# Designing a minibinder against a viral dUTP diphosphatase

The target is a dUTP diphosphatase from unclassified viruses.

Target sequence: MSQFETVKFKKLHDDAIIPARATEQSAGYDLYALQDTVVTGGEGSVIVPTGIAVQLLKGTYGRIAMRSGLSVKEHLAVSAGVIDLDYENKPLGVVTFCTKNGHSYLIKKGEKFAQLVPERVCYAKAEEVTEMIPRYGEHAGYGSTGKA

Starting binder: MKKEPKYYSVSIEIDILKLSDEEIKKKAEELIEKFKKKYGIDASDLLDSIIKNLKAYKKFFKENPDEDSKVHQFLFLVDEDGNQTLLNARLKR

Predicted complex (target, then binder):
Amino acid sequence: MSQFETVKFKKLHDDAIIPARATEQSAGYDLYALQDTVVTGGEGSVIVPTGIAVQLLKGTYGRIAMRSGLSVKEHLAVSAGVIDLDYENKPLGVVTFCTKNGHSYLIKKGEKFAQLVPERVCYAKAEEVTEMIPRYGEHAGYGSTGKA
Amino acid sequence: MKKEPKYYSVSIEIDILKLSDEEIKKKAEELIEKFKKKYGIDASDLLDSIIKNLKAYKKFFKENPDEDSKVHQFLFLVDEDGNQTLLNARLKR
């Protein structure tokens, strides 16, 4: 039924680069920086603009991940990084920080610096309970210790 | 009415390595005035953010002088509710 549905990207700026997977088996879509952005350790987070909006498939959310090379070599990390399904037609920005105090890196305009990974998610409603009933009773619960 | 988010840009000439903290503040005020002149939008609430970004860029170019540029472009995002976000950027020449 949904085999013809696609993740949709829209340019919000002429210089934006549409995300794409490097191969059909890549988990994420490469994200490109819209403009030069300096990320400095010890100075908090900055928002790296992508200039695009995304429409994800129902039953999914988007997880933003840093590219492994930038994490290892330049100590960059993503803060927050959850793109909700209803965050559509809005600019995707990547909240980025550097974990090494005193270190700086310039993410250049047009550089692949992060990726968007669509992931299935459970939208179950939350319920408060006063008792938690074990599902794996005799192997996991307090009553399975032989003293109950 | 709902609007689409828009990017706005303003460029200034700045020799960041030669500026004192007082001169950085003056340049940040100049940027806000230039943005108001060009687009009619008051970005005064972003003054501290602009100062912080200029200081971060000064630190970076002090350690990486070959990467420096005397023209800095600042990108502003105005969302559908009118909220302003500074997205700092630099032009290379």
């Amino acid at each position: 039924m949904s085999q013809f549905e696609t993740v949709k990207f829209k340019k919000l700026h002429d210089d934006a680069i549409i995300p794409a997977r490097a191969t059909e088996q890549s988990a994420g879509y490469d994200l490109y920086a819209l403009q030069d952005t300096v990320v400095t350790g010890g100075e908090g987070s900055v928002i790296v603009p992508t200039g695009i909006a995304v429409q994800l498939l129902k039953g999914t959310y988007g997880r933003i991940a840093m590219r492994s090379g930038l994490s290892v070599k330049e100590h960059l990390a993503v803060s927050a990084g959850v793109i909700d399904l209803d965050y559509e037609n809005k600019p995707l920005g990547v909240v980025t920080f550097c974990t090494k105090n005193g270190h700086s890196y310039l993410i250049k305009k047009g550089e692949k610096f992060a990726q968007l990974v669509p992931e299935r998610v459970c939208y179950a409603k939350a319920e408060e309970v006063t008792e938690m009933i074990p599902r794996y009773g005799e192997h996991a619960g307090y009553g399975s210790t032989g003293k109950a | 009415m709902k609007k689409e988010p828009k990017y706005y840009s303003v460029s200034i000439e700045i020799d960041i390595l030669k500026l004192s903290d007082e001169e950085i503040k003056k340049k940040a005020e100049e940027l806000i005035e230039k943005f108001k002149k060009k687009y009619g939008i008051d970005a005064s609430d972003l003054l501290d953010s602009i100062i912080k970004n200029l200081k971060a860029y000064k630190k970076f170019f002090k350690e990486n002088p070959d990467e420096d540029s005397k023209v800095h472009q600042f990108l502003f995002l105005v969302d559908e509710d009118g909220n302003q976000t500074l997205l700092n950027a630099r032009l290379k020449r």

Every structure here is predicted, and every binding outcome is computed from those models rather than measured.

## 1. Tyr7 and Phe60

Problem: What do arginine in place of the binder's Tyr7 and histidine in place of Phe60 do?

Solution: The candidate underperforms badly in silico and cannot be placed reliably. In the reference, our best design so far, Tyr7 on strand 1 rests against target Leu12, His13, Leu34 and Gly51. Phe60 on helix 2 covers target Val38, Ser104, Tyr105 and Leu106. Both largely nonpolar patches may resist polar replacements, though either mutation could be responsible.

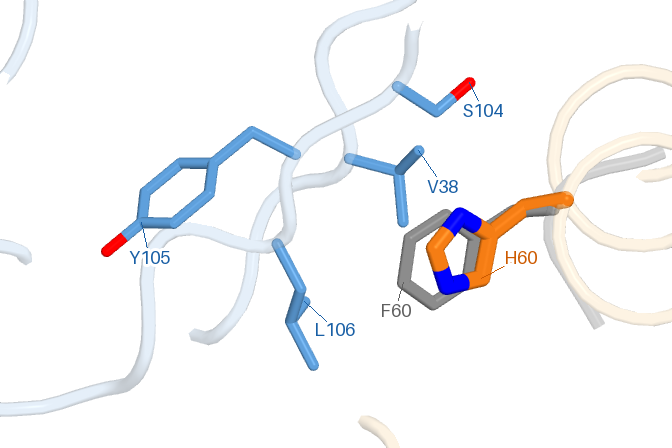
Histidine (orange) replaces Phe60 (gray), overlaid on the reference pose beside target Val38, Ser104, Tyr105 and Leu106 (blue). Each close-up shows one of several predicted models, with close polar atoms joined by dashes; the description keeps to bonds found in a majority of the models.

## 2. Ala89 and Arg90

Problem: How does strand 3 take threonine in place of Ala89 and lysine in place of Arg90?

Solution: The modelled interface deteriorates, leaving the pose uncertain. Ala89 sits against target Gln35, while Arg90 only grazes target Asp36 and Leu106. Branched threonine might crowd Gln35, but the two effects cannot be separated.

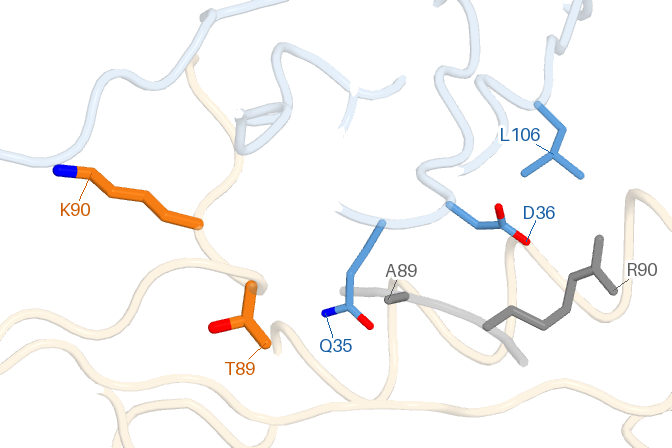
Thr89 and Lys90 overlaid on the reference pose, with target Gln35, Asp36 and Leu106.

## 3. Leu75

Problem: Can strand 2 use threonine in place of Leu75?

Solution: This mutation is predicted to weaken binding, and no dependable pose emerges. Leucine lies against target Leu34 and Gln35, and shorter, more polar threonine probably fills that space poorly.

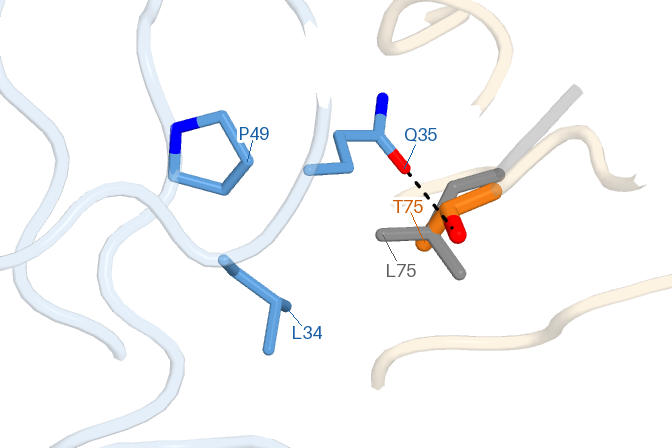
Threonine replacing Leu75, near target Leu34, Gln35 and Pro49.

## 4. Phe60 and Arg90

Problem: What about glutamine in place of Phe60 with tyrosine in place of Arg90?

Solution: The modelled interface deteriorates sharply, with no trustworthy pose. Losing the phenyl ring over target Val38 and Leu106 is a plausible cause, shared with candidate 1, although the bulky Tyr90 may contribute.

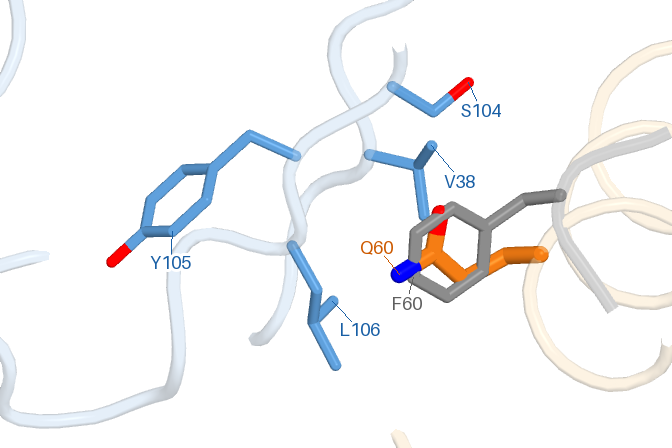
Glutamine replacing Phe60, beside target Val38, Ser104, Tyr105 and Leu106.

## 5. Leu75

Problem: How does methionine in place of Leu75 compare?

Solution: Predicted binding is essentially unchanged, so the reference stays. Methionine keeps the contacts with target Leu34 and Gln35 and also reaches His13. Alongside the threonine result, this suggests the site wants nonpolar bulk, with some freedom of shape.

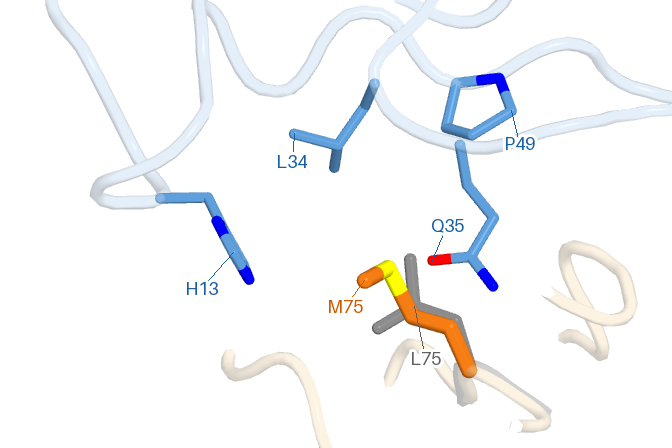
Methionine replacing Leu75, among target His13, Leu34, Gln35 and Pro49.

## 6. Gln73

Problem: What follows from glutamate in place of Gln73 on strand 2?

Solution: The candidate outperforms the reference in silico and takes over that role. Gln73 only brushed target Gln35, whereas Glu73 hydrogen-bonds to it through its own backbone. Binder Leu87 meanwhile loses touch with target Ile47. Since the new bond does not use the acidic group, the benefit may come from how the strand settles.

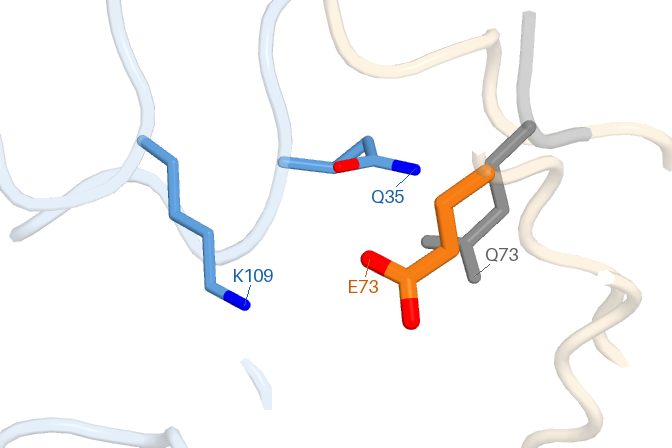
Glutamate replacing Gln73, near target Gln35 and Lys109.

## 7. Tyr57

Problem: Does methionine in place of Tyr57 suit helix 2?

Solution: The modelled interface deteriorates. Both side chains touch target Val38, but only tyrosine hydrogen-bonds to the backbone of target Asp36. Losing that bond, or the ring's shape, apparently outweighs a new salt bridge between binder Arg90 and target Asp15.

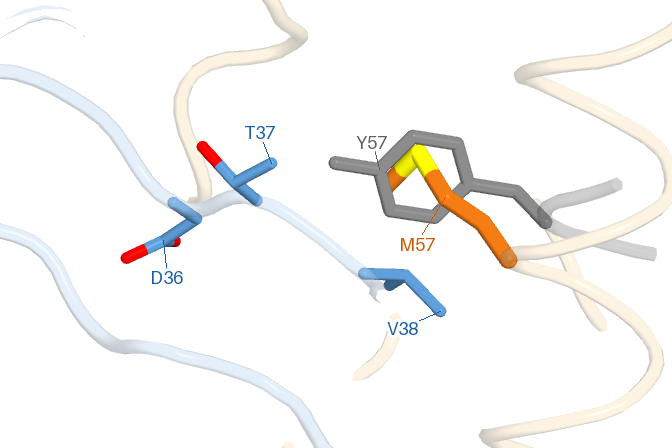
Methionine replacing Tyr57, beside target Asp36, Thr37 and Val38.

## 8. Leu91

Problem: What happens with glutamate in place of Leu91 on strand 3?

Solution: The candidate underperforms in silico. Leu91 leans on target Leu106 and makes a backbone hydrogen bond to target Asp36. Glu91 holds neither, and binder Asn88 lets go of target Thr37. A charge beside nonpolar Leu106 and acidic Asp36 probably loosens this stretch.

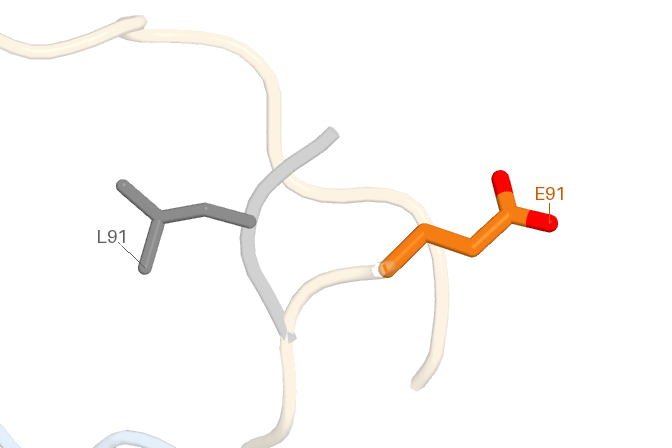
Glutamate replacing Leu91, with the earlier binder overlaid on the new pose.

## 9. Tyr7

Problem: What is the effect of glutamate in place of Tyr7?

Solution: It is predicted to weaken binding severely, and the pose becomes unreliable. This mutation comes alone, so position 7 clearly matters in the model. Glutamate likely cannot replace a broad ring against target Leu12, His13, Leu34 and Gly51.

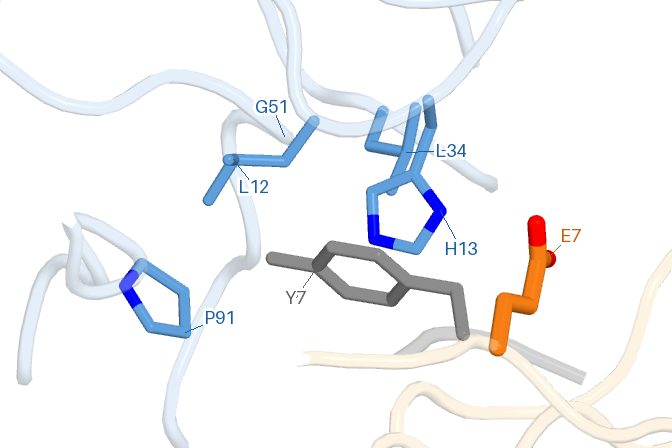
Glutamate replacing Tyr7, with target Leu12, His13, Leu34, Gly51 and Pro91.

## 10. Tyr7 and Arg93

Problem: How do phenylalanine in place of Tyr7 and leucine in place of the terminal Arg93 fare?

Solution: The modelled interface deteriorates. Phenylalanine preserves tyrosine's packing, but Leu93 forfeits arginine's salt bridge with target Asp36. Binder Glu4 also loses its bridge to target Lys10, while binder Glu67 gains one to target Lys108. The lost charge pairs are likely suspects, though the missing hydroxyl cannot be cleared.

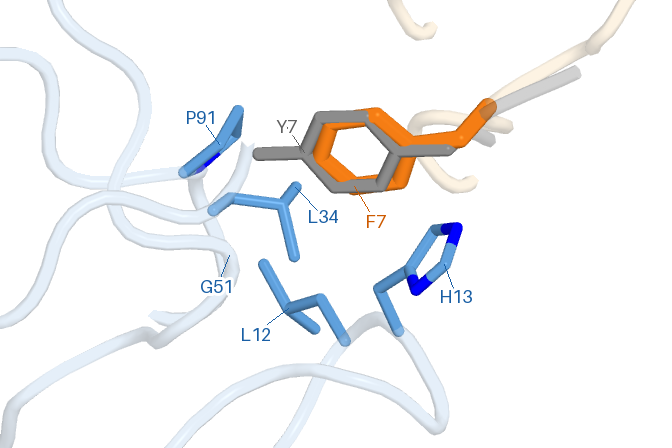
Phenylalanine replacing Tyr7, with target Leu12, His13, Leu34, Gly51 and Pro91.

## 11. Phe74 and Leu91

Problem: What comes of glycine in place of Phe74 on strand 2 and phenylalanine in place of Leu91?

Solution: Together they are predicted to weaken binding, and the pose shifts. Gly74 makes a backbone hydrogen bond to target Gln35, which Phe74 only skimmed. Phe91 leaves target Asp36 and Leu106 for Ser45 and Ile47. Binder Pro5, Tyr7 and Leu75 lose target Pro91, Gly51 and Leu34 respectively, and the new contacts apparently do not compensate.

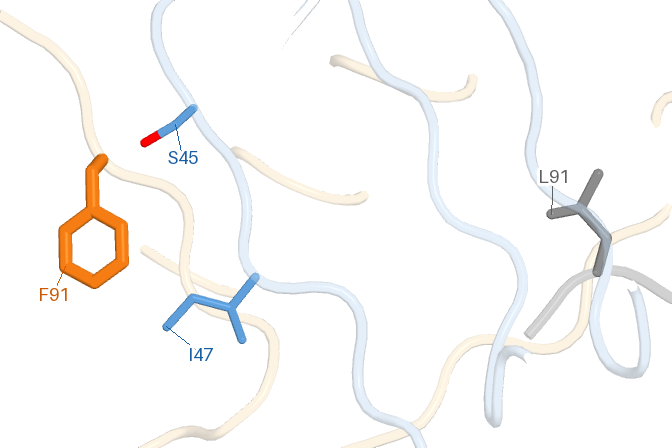
Phenylalanine replacing Leu91 near target Ser45 and Ile47, with the earlier binder overlaid on the new pose.

## 12. Phe74

Problem: What does tyrosine in place of Phe74 change?

Solution: This candidate underperforms in silico. Tyr74 hydrogen-bonds to target Asp15 and Lys109 and nestles against Gln35 and Lys109. However, the binder moves, pulling its Tyr7 off target Leu34 and Gly51 and its Pro5 off target Pro91. The local gains seem to cost more valuable packing elsewhere.

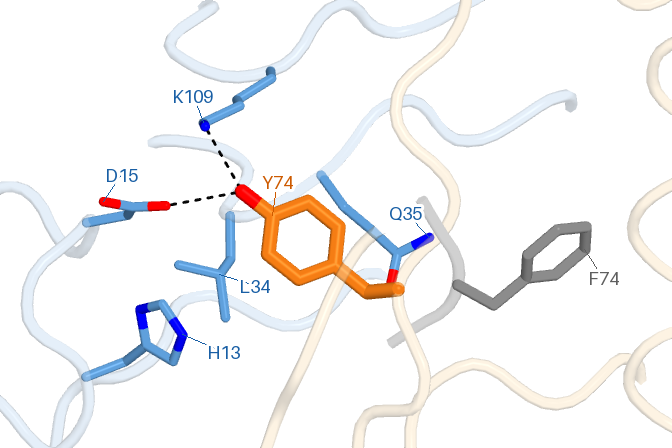
Tyrosine replacing Phe74, among target His13, Asp15, Leu34, Gln35 and Lys109.

## 13. Leu17

Problem: Does serine in place of Leu17, in a binder loop, make a difference?

Solution: The modelled interface improves greatly, and this becomes the reference, with Glu73 retained. Neither leucine nor serine makes lasting contact with the target. Elsewhere, binder Ala56, Tyr57 and Lys59 gain contacts with target Val38, Leu106 and Gly102 respectively, while Tyr7 loses target Gly51. The loop may help seat helix 2, but the contacts do not show how.

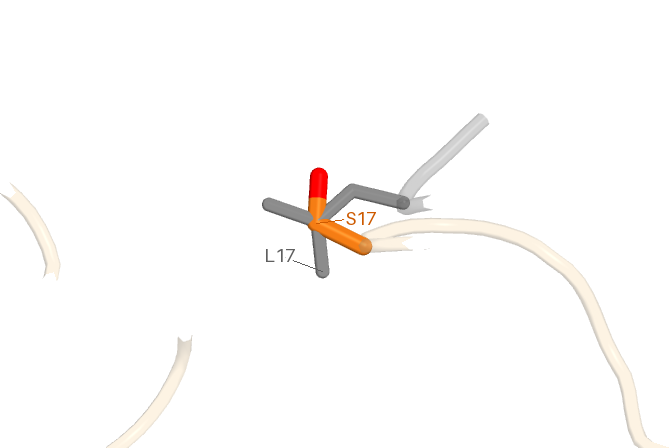
Serine replacing Leu17, with no target residue close enough to draw.

## 14. Lys70

Problem: And glycine in place of Lys70, in another binder loop?

Solution: Predicted binding weakens dramatically. Neither residue holds the target, yet binder Ala56, Tyr57 and Lys59 slip off target Val38, Leu106 and Thr40. Binder Tyr7 regains target Gly51 and Arg90 meets target Lys109, without rescuing the candidate. Glycine's flexibility may unsettle the neighbouring helix 2.

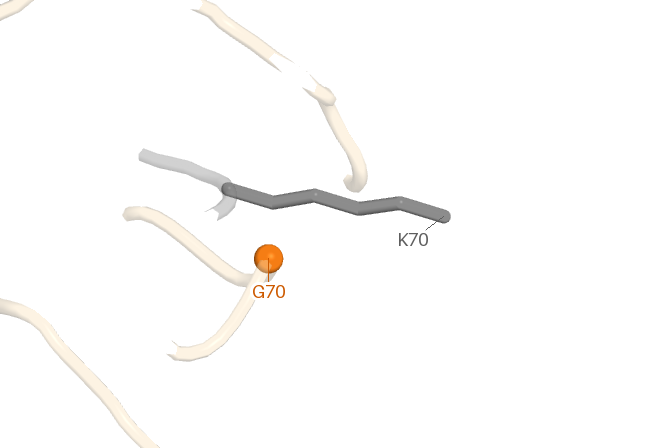
Glycine replacing Lys70, with no target residue close enough to draw.

## 15. Leu86 and Asn88

Problem: How does strand 3 respond to phenylalanine in place of Leu86 and serine in place of Asn88?

Solution: The pair is predicted to strengthen binding, and both mutations are kept. Position 86 has no stable target contact either way. Ser88 retains the backbone hydrogen bond to target Gln35, trading asparagine's bonds to target Thr37 and Ile47 for one to the Asp36 backbone. Binder Tyr7 recovers target Gly51, and Arg90 moves from target Gln35 to Lys109, while Phe60 loses target Tyr105. Smaller serine may fit more snugly, but neither mutation can claim the credit alone.

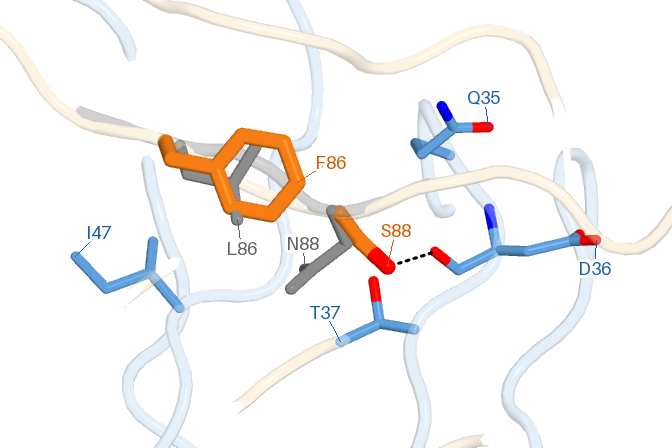
Ser88 and Phe86 replacing asparagine and leucine, with target Gln35, Asp36, Thr37 and Ile47.

## The resulting design

Candidate 15 is the best overall, carrying Ser17, Glu73, Phe86 and Ser88. It far outperforms the starting binder in silico, with a confidently predicted interface.

Final binder: MKKEPKYYSVSIEIDISKLSDEEIKKKAEELIEKFKKKYGIDASDLLDSIIKNLKAYKKFFKENPDEDSKVHEFLFLVDEDGNQTFLSARLKR

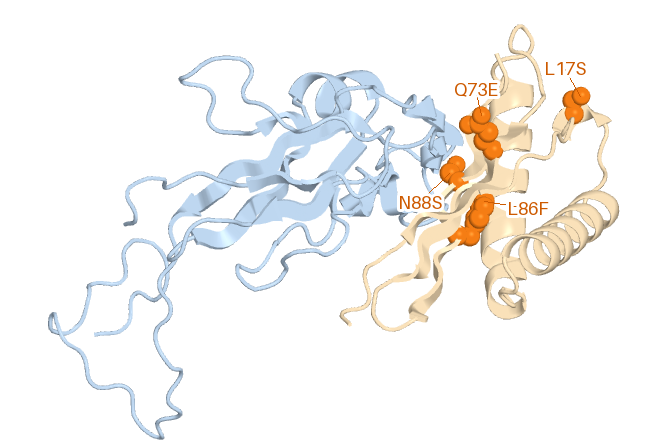
The final complex, with the target pale blue, the binder pale orange and the mutated side chains as orange spheres.

## What this target wants

The predictions favor an aromatic ring at binder position 7, against target Leu12, His13 and Leu34, and leucine or methionine at 75, against target Leu34 and Gln35. Target Val38 and Leu106 form another nonpolar patch, served by binder Ala56, Tyr57, Phe60 and Leu91, although Phe60 was never changed alone.

Around that packing, the models favor backbone hydrogen bonds to target Gln35 and Asp36 from binder Glu73, Ser88 and Leu91. Binder Glu4 and Glu80 add salt bridges to target Lys10 and Lys90. Away from the interface, the preferences are serine at binder position 17 and lysine over glycine at 70.

The predictions argue against charge at binder positions 7 and 91, a small polar residue at 75, and methionine at 57. They also discourage new contacts, like those of Tyr74, that come with a shift away from the established packing.